User: The target is a GNAT family N-acetyltransferase from Pseudomonadota: MHEFNENATGYHDGESFAATEKDSHGVVVAGISGYTWGGCCYITYLWVHEHRRGTGVGTALVKLSEDHARSRGCSVAMVASHSFQAPAFYERLGYQRVAEVRNHPVGHSNIVFSKALGDNGT

The starting binder is a nanobody: DVQLVESGGGVVQPGGSLRLSCVASGYTSSLRIMGWYRQAPGKEREKVAHIFNESFTYYADSAKGRFTISRDESKNTVYLQMNSLRPEDTAAYYCRARNLLTGRDYWGQGTLVTVSS

In silico complex, binder last:
Amino acid sequence: MHEFNENATGYHDGESFAATEKDSHGVVVAGISGYTWGGCCYITYLWVHEHRRGTGVGTALVKLSEDHARSRGCSVAMVASHSFQAPAFYERLGYQRVAEVRNHPVGHSNIVFSKALGDNGT
Amino acid sequence: DVQLVESGGGVVQPGGSLRLSCVASGYTSSLRIMGWYRQAPGKEREKVAHIFNESFTYYADSAKGRFTISRDESKNTVYLQMNSLRPEDTAAYYCRARNLLTGRDYWGQGTLVTVSS
């Protein structure tokens, strides 16, 4: 059951994570998922309901993931965001653009961000 | 404003179990992470576990497989079930709550766990 990546790198410590946030009525209004592997955190999905945008919930979920990743010994977090999604959001959280895939989809870009995760006194 | 009160510490023999509780009052934000930390004599404080919800937890290697963190939202309480205790688990145990929107941390006063024969 070993993956090629585990054999190639020697890292066998991959773990997924996911969290949702609900409003006072139990309705899901935001969610995040990702995984940690080999000292890296990969945020694979972040969604915030349109009427909860600008309330800080997305920021909180990213910070939750970063705190979790630091506890797992991660030194870097990465996320991909399409140009039509709010990439400035990640920049405000200290992420830097490291790559752009043009025409993914056609007429738009997929932007790869990374952020160094320091010891935050966790 | 926000207060965290730990309980459940005590003296047990190696191999024993303890359940720590941390009751939070005055804190109502659902966007929080709760955790347990410990500090043994002569050592730095270290994270033992944290929880956002039942599907989002973390355990330090020293705790994995022996300790279980859980929470009861109706009682604003987080628990640490500690099984198969060892002398090296002897420490003061602290509850921590972090508001994820503001970044503010709250700490309890600690509860002492002693594992000795």

Where does it sit?

Expert: It is modelled against the target's Phe17–Glu21 strand and a helical face running from Val57 to Arg72, with loop residues Thr55, Gly56 and Thr122 at the edges. Numbering is sequential along each chain, with no antibody scheme. Every structure and change in binding here is predicted, not measured.

User: Take binder substitutions His50→Asp, Arg96→Lys and Leu100→His together. His50 hydrogen-bonds to target His68, Arg96 grazes Thr122, and Leu100 rests on Ala60 and Leu64. Help, hindrance or neither?

Expert: A large predicted hindrance, with no reliable pose. Putting polar histidine on a nonpolar patch may contribute, but the three effects can't be separated.

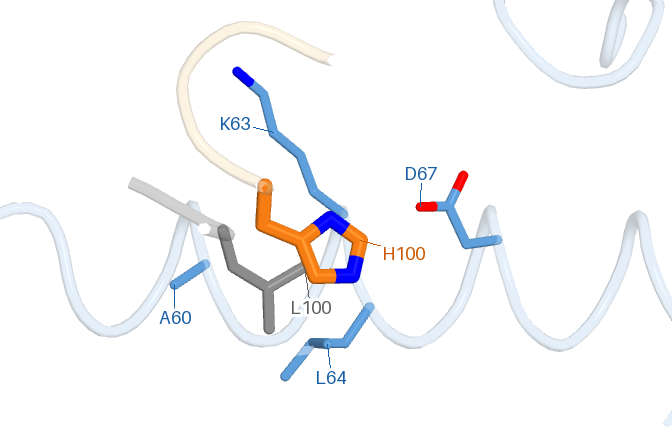
Leu100→His near target Ala60, Lys63, Leu64 and Asp67, with the old side chain gray, the new one orange and target residues blue. Each close-up shows one of several predicted models, with close polar atoms joined by dashes; the description keeps to bonds found in a majority of the models.

User: Would Ser30→His, Phe56→Trp and Leu100→Met hurt binding? Ser30 hydrogen-bonds to target Glu21, Phe56 lies against Phe17, Ala18, Ala19, Leu64 and His68, and Leu100 covers Ala60 and Leu64.

Expert: Yes, they're predicted to hurt badly, and the binder's placement becomes uncertain. Larger rings at 30 and 56 could crowd the fit, though neither is tested alone.

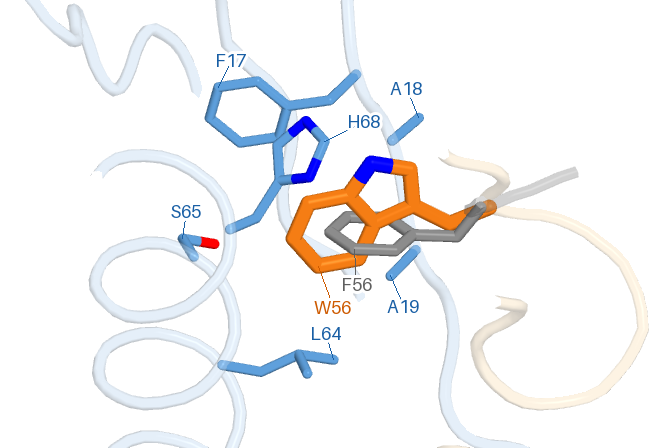
Phe56→Trp among target Phe17, Ala18, Ala19, Leu64 and His68.

User: Would swapping in Ser30→Val, His50→Gln and Tyr58→Arg improve on the start? Ser30 bonds to target Glu21 and His50 to His68; Tyr58 lies on His68, Ser71 and Arg72 and bonds to Ser71's backbone.

Expert: No, a major predicted setback, without a dependable pose. Valine lacks serine's hydroxyl, and arginine brings positive charge toward target Arg72, so there are several possible causes.

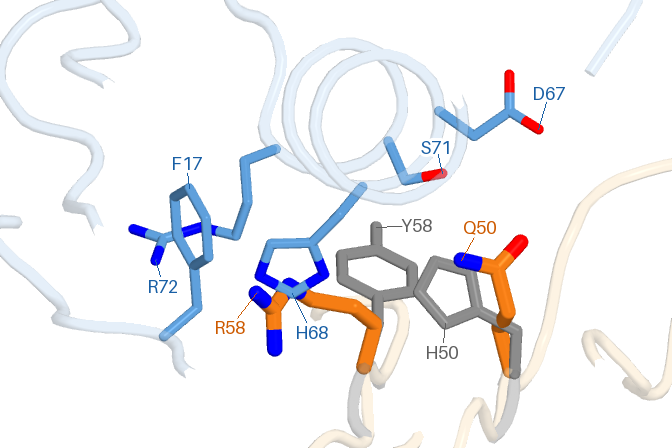
Tyr58→Arg and His50→Gln, laid onto the earlier pose, near target His68, Ser71 and Arg72.

User: Classify the effect on binding of Asn53→Ser alone. This CDR2 asparagine only brushes target Thr20.

Expert: Sharply decreased, by prediction, with no convincing pose. So light a contact doesn't explain the result.

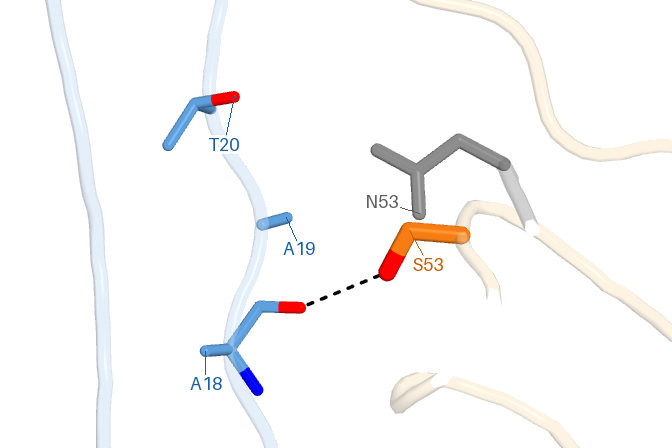
Asn53→Ser near target Ala18, Ala19 and Thr20.

User: What's your verdict on Glu54→Ile? Glu54, also in CDR2, has no lasting target contact.

Expert: A strong hindrance in the prediction, which finds no settled placement. No lost contact accounts for it; perhaps a branched, greasy residue suits this loop position poorly.

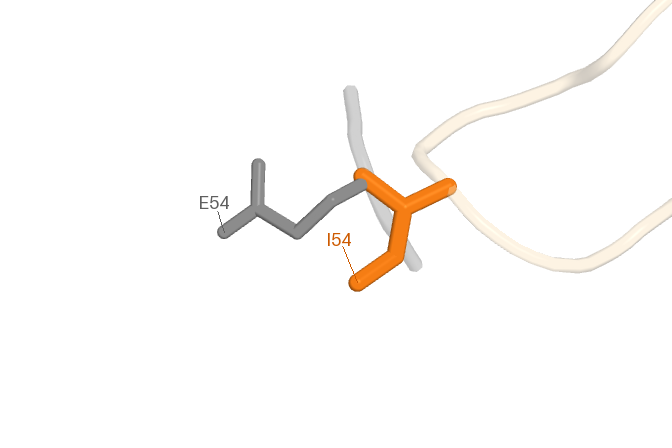
Glu54→Ile, with no target residue close enough to show.

User: Would His50→Asn hurt? The CDR2 histidine both presses against target His68 and hydrogen-bonds to it.

Expert: Yes, it's expected to hurt greatly, leaving the pose in doubt. Asparagine can hydrogen-bond too, so histidine's reach or flat ring probably matters here.

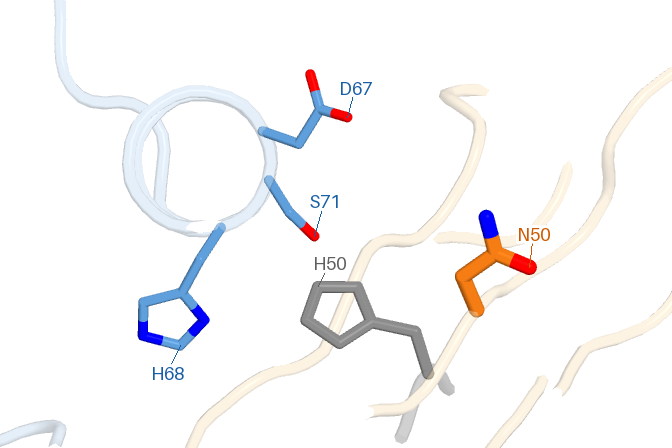
His50→Asn near target Asp67, His68 and Ser71.

User: Would a Phe52→Leu design be an improvement? Phe52 in CDR2 sits on target Ala19 and Leu64.

Expert: No, a severe computed setback, with no trustworthy pose. Leucine is hydrophobic but smaller, and may not span the gap between the target's strand and helix as the ring does.

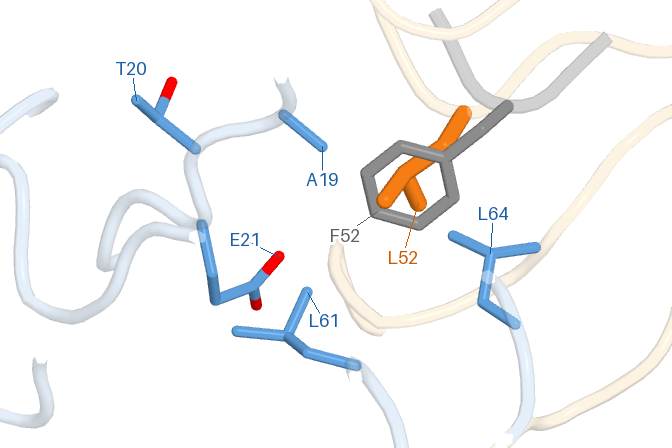
Phe52→Leu near target Ala19, Leu61 and Leu64.

User: Classify Ile33→Leu. This CDR1 isoleucine touches target Leu64.

Expert: Predicted binding is increased. Leu33 keeps the contact with target Leu64 and also reaches Asp67. Leucine branches farther from the backbone, which likely lets the same bulk lie better against the helix. This becomes the best design so far, and Leu33 is carried forward.

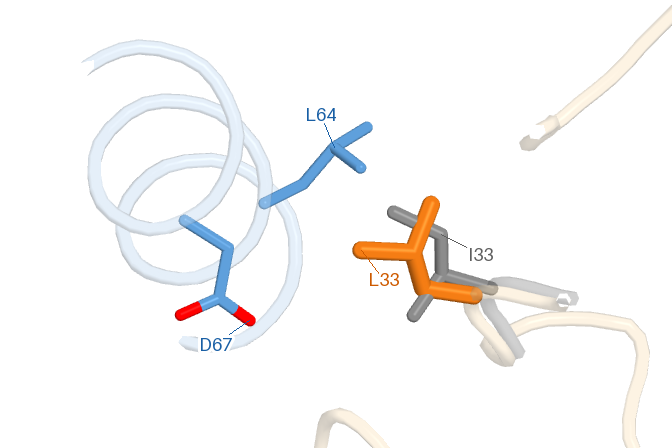
Ile33→Leu beside target Leu64 and Asp67.

User: Is Thr57→Pro a help, a hindrance or neither? The binder's Thr57 just skims target His68.

Expert: A large hindrance, as modelled, and no clear pose emerges. Proline restricts the backbone and lacks an amide hydrogen, so it could displace its binder neighbors Phe56 and Tyr58.

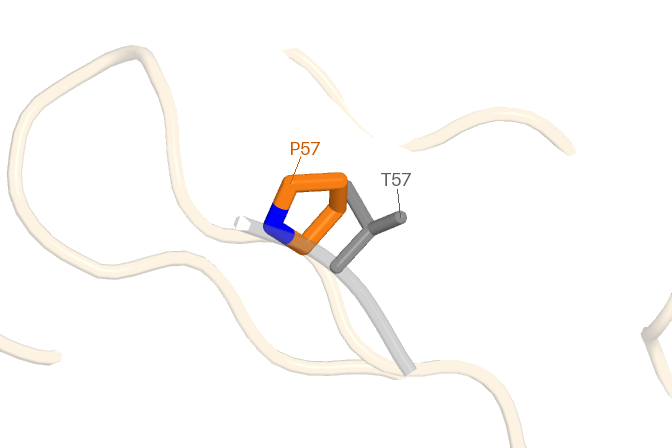
Thr57→Pro, with no target residue near enough to draw.

User: Would Asn53→Gln, Tyr58→Ala and Leu100→Thr hurt? Asn53 brushes target Thr20, Tyr58 leans on Arg72 and Ser71 while bonding to the latter's backbone, and Leu100 covers Ala60 and Leu64.

Expert: Yes, they're predicted to hurt heavily, with the placement unresolved. Shrinking both 58 and 100 removes packing surface, a plausible cause that this combination can't isolate.

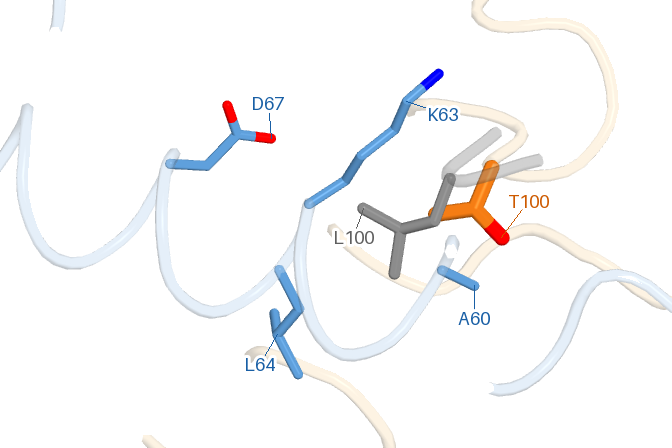
Leu100→Thr, laid onto the earlier pose, near target Ala60 and Leu64.

User: Would Ser30→Ala, Leu31→Tyr and Leu33→Gln beat the best design so far? In CDR1, Ser30 bonds to target Glu21, Leu31 meets Glu21, Val57 and Ala60, and Leu33 meets Leu64 and Asp67.

Expert: No, a steep predicted setback, lacking a credible pose. The design removes a hydroxyl, enlarges one leucine and makes another polar; any of these might disturb the fit.

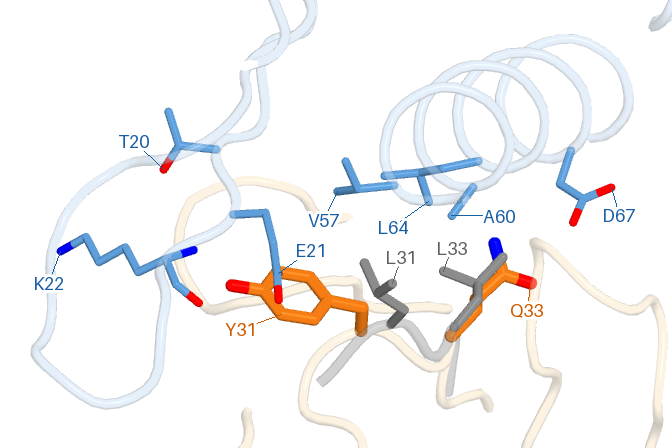
Leu31→Tyr and Leu33→Gln, laid onto the earlier pose, near target Glu21, Val57, Ala60, Leu64 and Asp67.

User: Classify Glu54→Ile now that the binder has Leu33. Glu54 still makes no consistent target contact.

Expert: Greatly decreased in the prediction, again without a reliable pose. The result holds in both backgrounds, and the contacts still don't explain it.

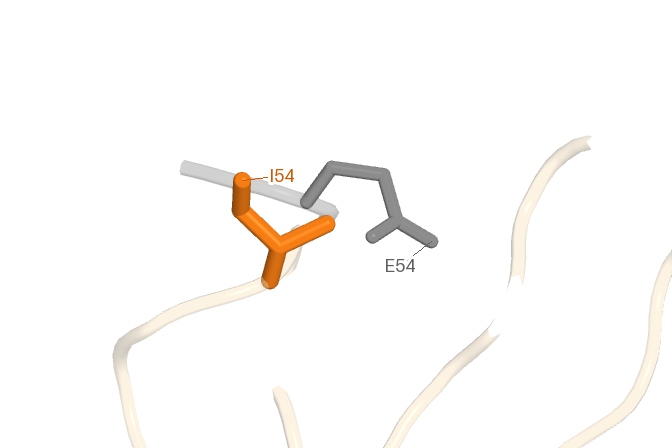
Glu54→Ile in the Leu33 design, with no target residue close enough to show.

User: Your verdict on His50→Ile, Ser55→Tyr and Leu100→Phe? His50 bonds to target His68, Ser55 grazes Ala18, and Leu100 rests on Ala60 and Leu64.

Expert: A serious predicted hindrance, with no firm placement. Isoleucine can't make histidine's hydrogen bond, though the new rings could also be responsible.

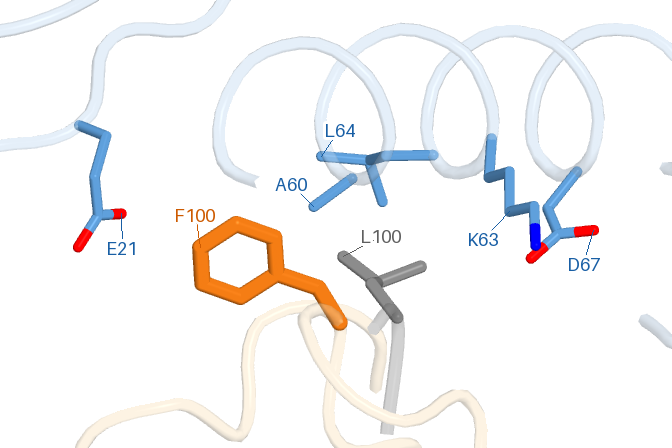
Leu100→Phe near target Ala60, Lys63, Leu64 and Asp67.

User: Would Leu33→Ala, Asn53→Ser and Tyr58→Phe hurt? Leu33 touches target Leu64 and Asp67, Asn53 brushes Thr20, and Tyr58 lies on Ser71 and Arg72 with its bond to Ser71's backbone.

Expert: Yes, the predicted loss is large. Ala33 has no stable contact, Ser53 grazes target Ala18, and Phe58 keeps the packing without the hydrogen bond. Binder Leu31 also leaves target Ala60, and binder Arg98 loses its salt bridge to target Asp67. A gap at 33 might loosen these neighbors, but that substitution isn't isolated.

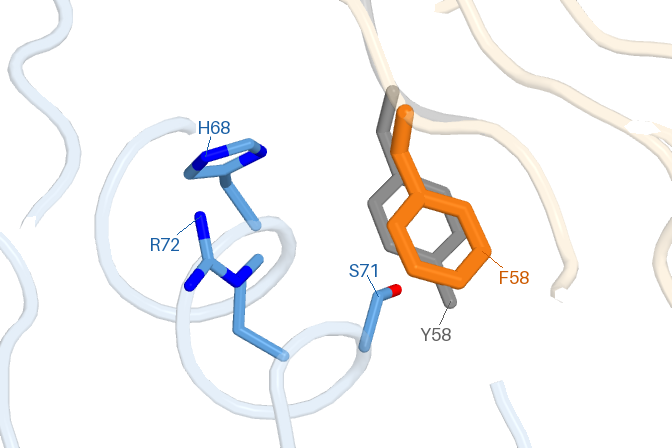
Tyr58→Phe near target His68, Ser71 and Arg72.

User: Would swapping in Phe52→Tyr, Arg98→Lys and Leu100→Val be an improvement? Phe52 here touches target Ala19, Leu61 and Leu64, Arg98 pairs with Asp67, and Leu100 covers Ala60 and Leu64.

Expert: No, a predicted setback. Tyr52 gains a hydrogen bond to target Thr20's backbone but loses Leu61, Lys98 keeps the salt bridge, and Val100 reaches only Ala60. Binder Ser55 forms a backbone-to-backbone bond with target Ala18, while binder Leu31 loses target Val57 and Ala60. The new hydrogen bonds apparently don't repay the lost nonpolar packing.

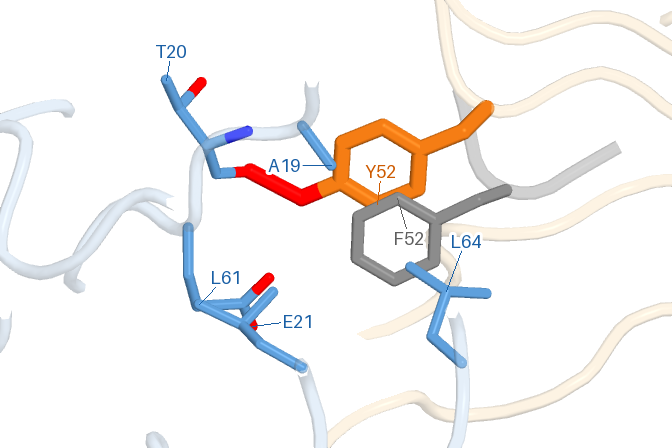
Phe52→Tyr near target Ala19, Thr20, Leu61 and Leu64.

User: Classify Ser55→Glu, Leu100→Ile and Leu101→His. Ser55 skims target Ala18; in CDR3, Leu100 sits on Ala60 and Leu64, and Leu101 on Gly56 and Ala60.

Expert: Markedly decreased, by prediction, with the pose uncertain. Changing the shape and polarity of the paired leucines may spoil their fit to the helix, although Glu55 could contribute.

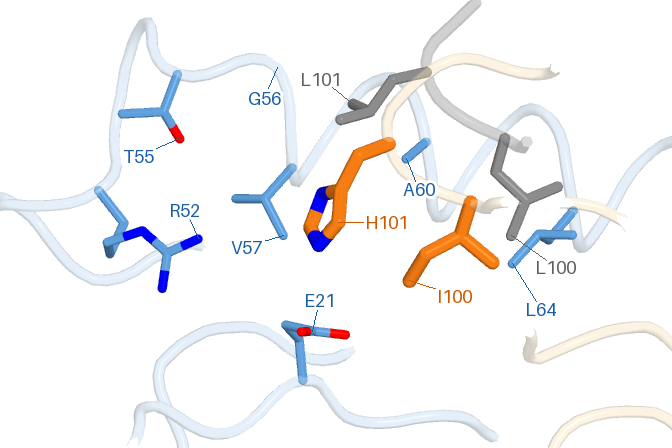
Leu101→His and Leu100→Ile near target Gly56, Val57, Ala60 and Leu64.

User: Are Asn53→Ser, Ser55→Asp and Tyr58→Phe a help, a hindrance or neither? Asn53 and Ser55 lightly touch target Thr20 and Ala18, respectively, and Tyr58 lies on Ser71 and Arg72, bonding to Ser71's backbone.

Expert: A predicted help, and all three carry forward into the best design so far. Ser53 and Asp55 have no persistent target contact. Phe58 still lies on target Ser71 and Arg72, suggesting the hydroxyl is dispensable. Binder Lys64 now comes near target Arg72, an unfavorable pairing of like charges, so the contacts don't explain the gain. Ser53 fared poorly alone in the starting design, so its effect seems to depend on context.

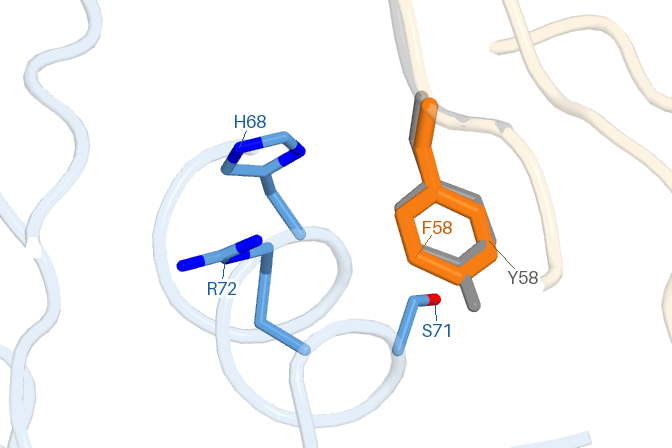
Tyr58→Phe beside target His68, Ser71 and Arg72.

User: Would Phe56→Leu, Phe58→Trp and Leu101→Phe hurt? Phe56 spans target Phe17 to Ala19, Leu64 and His68, Phe58 lies on Ser71 and Arg72, and Leu101 touches Gly56.

Expert: Yes, they're expected to hurt substantially, and no dependable pose remains. Leucine may underfill the space at 56, or the larger rings may crowd their sites.

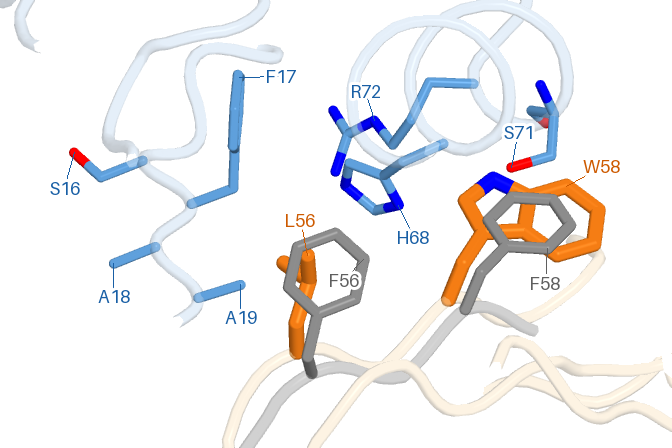
Phe56→Leu and Phe58→Trp near target Phe17, Ala19, His68, Ser71 and Arg72.

User: Would Leu101→Phe alone improve on the best design so far? Leu101 rests on target Gly56.

Expert: No, a large predicted setback. Phe101 touches target Gly56, Val57 and Ala60, but binder Leu31 loses its contact with target Val57. The ring seems to intrude on that leucine's place, so wider contact needn't mean a better fit.

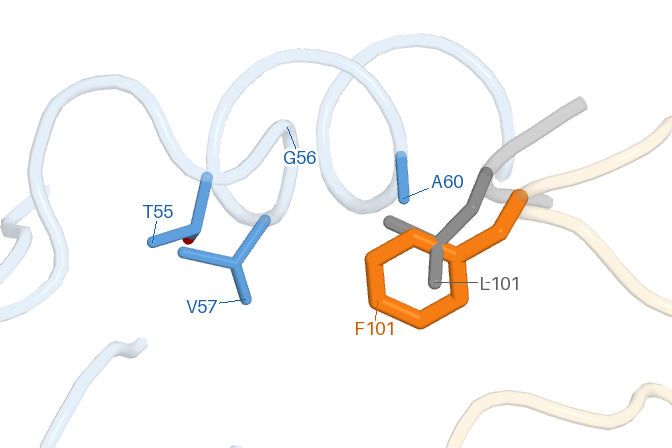
Leu101→Phe near target Thr55, Gly56, Val57 and Ala60.

User: Which design is best overall?

Expert: The one carrying Ile33→Leu, Asn53→Ser, Ser55→Asp and Tyr58→Phe. It is predicted to bind far better than the start, with a confidently modelled interface: DVQLVESGGGVVQPGGSLRLSCVASGYTSSLRLMGWYRQAPGKEREKVAHIFSEDFTFYADSAKGRFTISRDESKNTVYLQMNSLRPEDTAAYYCRARNLLTGRDYWGQGTLVTVSS

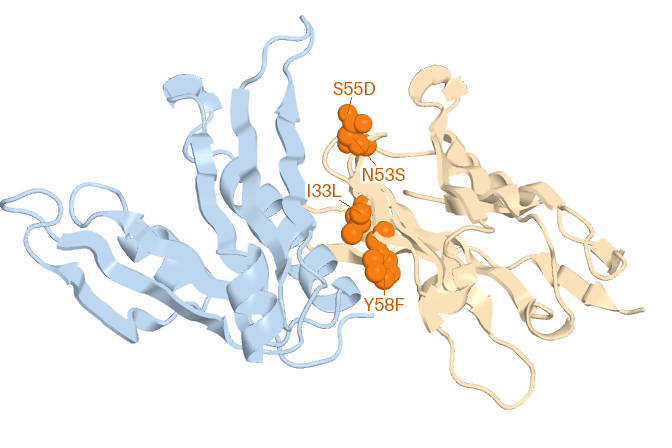
The final complex, with the target pale blue, the binder pale orange and side chains that differ from the start as orange spheres.

User: So what does this target want from a binder?

Expert: The predictions favor closely fitted nonpolar side chains around target Ala60 and Leu64. Binder leucines at 31, 33, 100 and 101 line that helix, with leucine preferred over isoleucine at 33 and over phenylalanine at 101. Phenylalanines at 52 and 56 bridge strand and helix, and another at 58 lies on target Ser71 and Arg72.

Polar partners complete the modelled interface: binder Ser30 with target Glu21, Lys47 with Ser71, His50 with His68, Arg96 with Thr122, and Arg98 with Asp67. Single substitutions support keeping the rings of binder His50 and Phe52, whereas binder positions 30, 31, 56, 58, 98 and 100 change only in combinations, so their needs are less certain.

The predictions disfavor trading nonpolar packing for hydrogen bonds, or adding bulk that displaces binder Leu31. They also call for care in CDR2, even where contact is minimal: Ser53 with Asp55 works in the final combination, but isoleucine at 54 and proline at 57 are best avoided.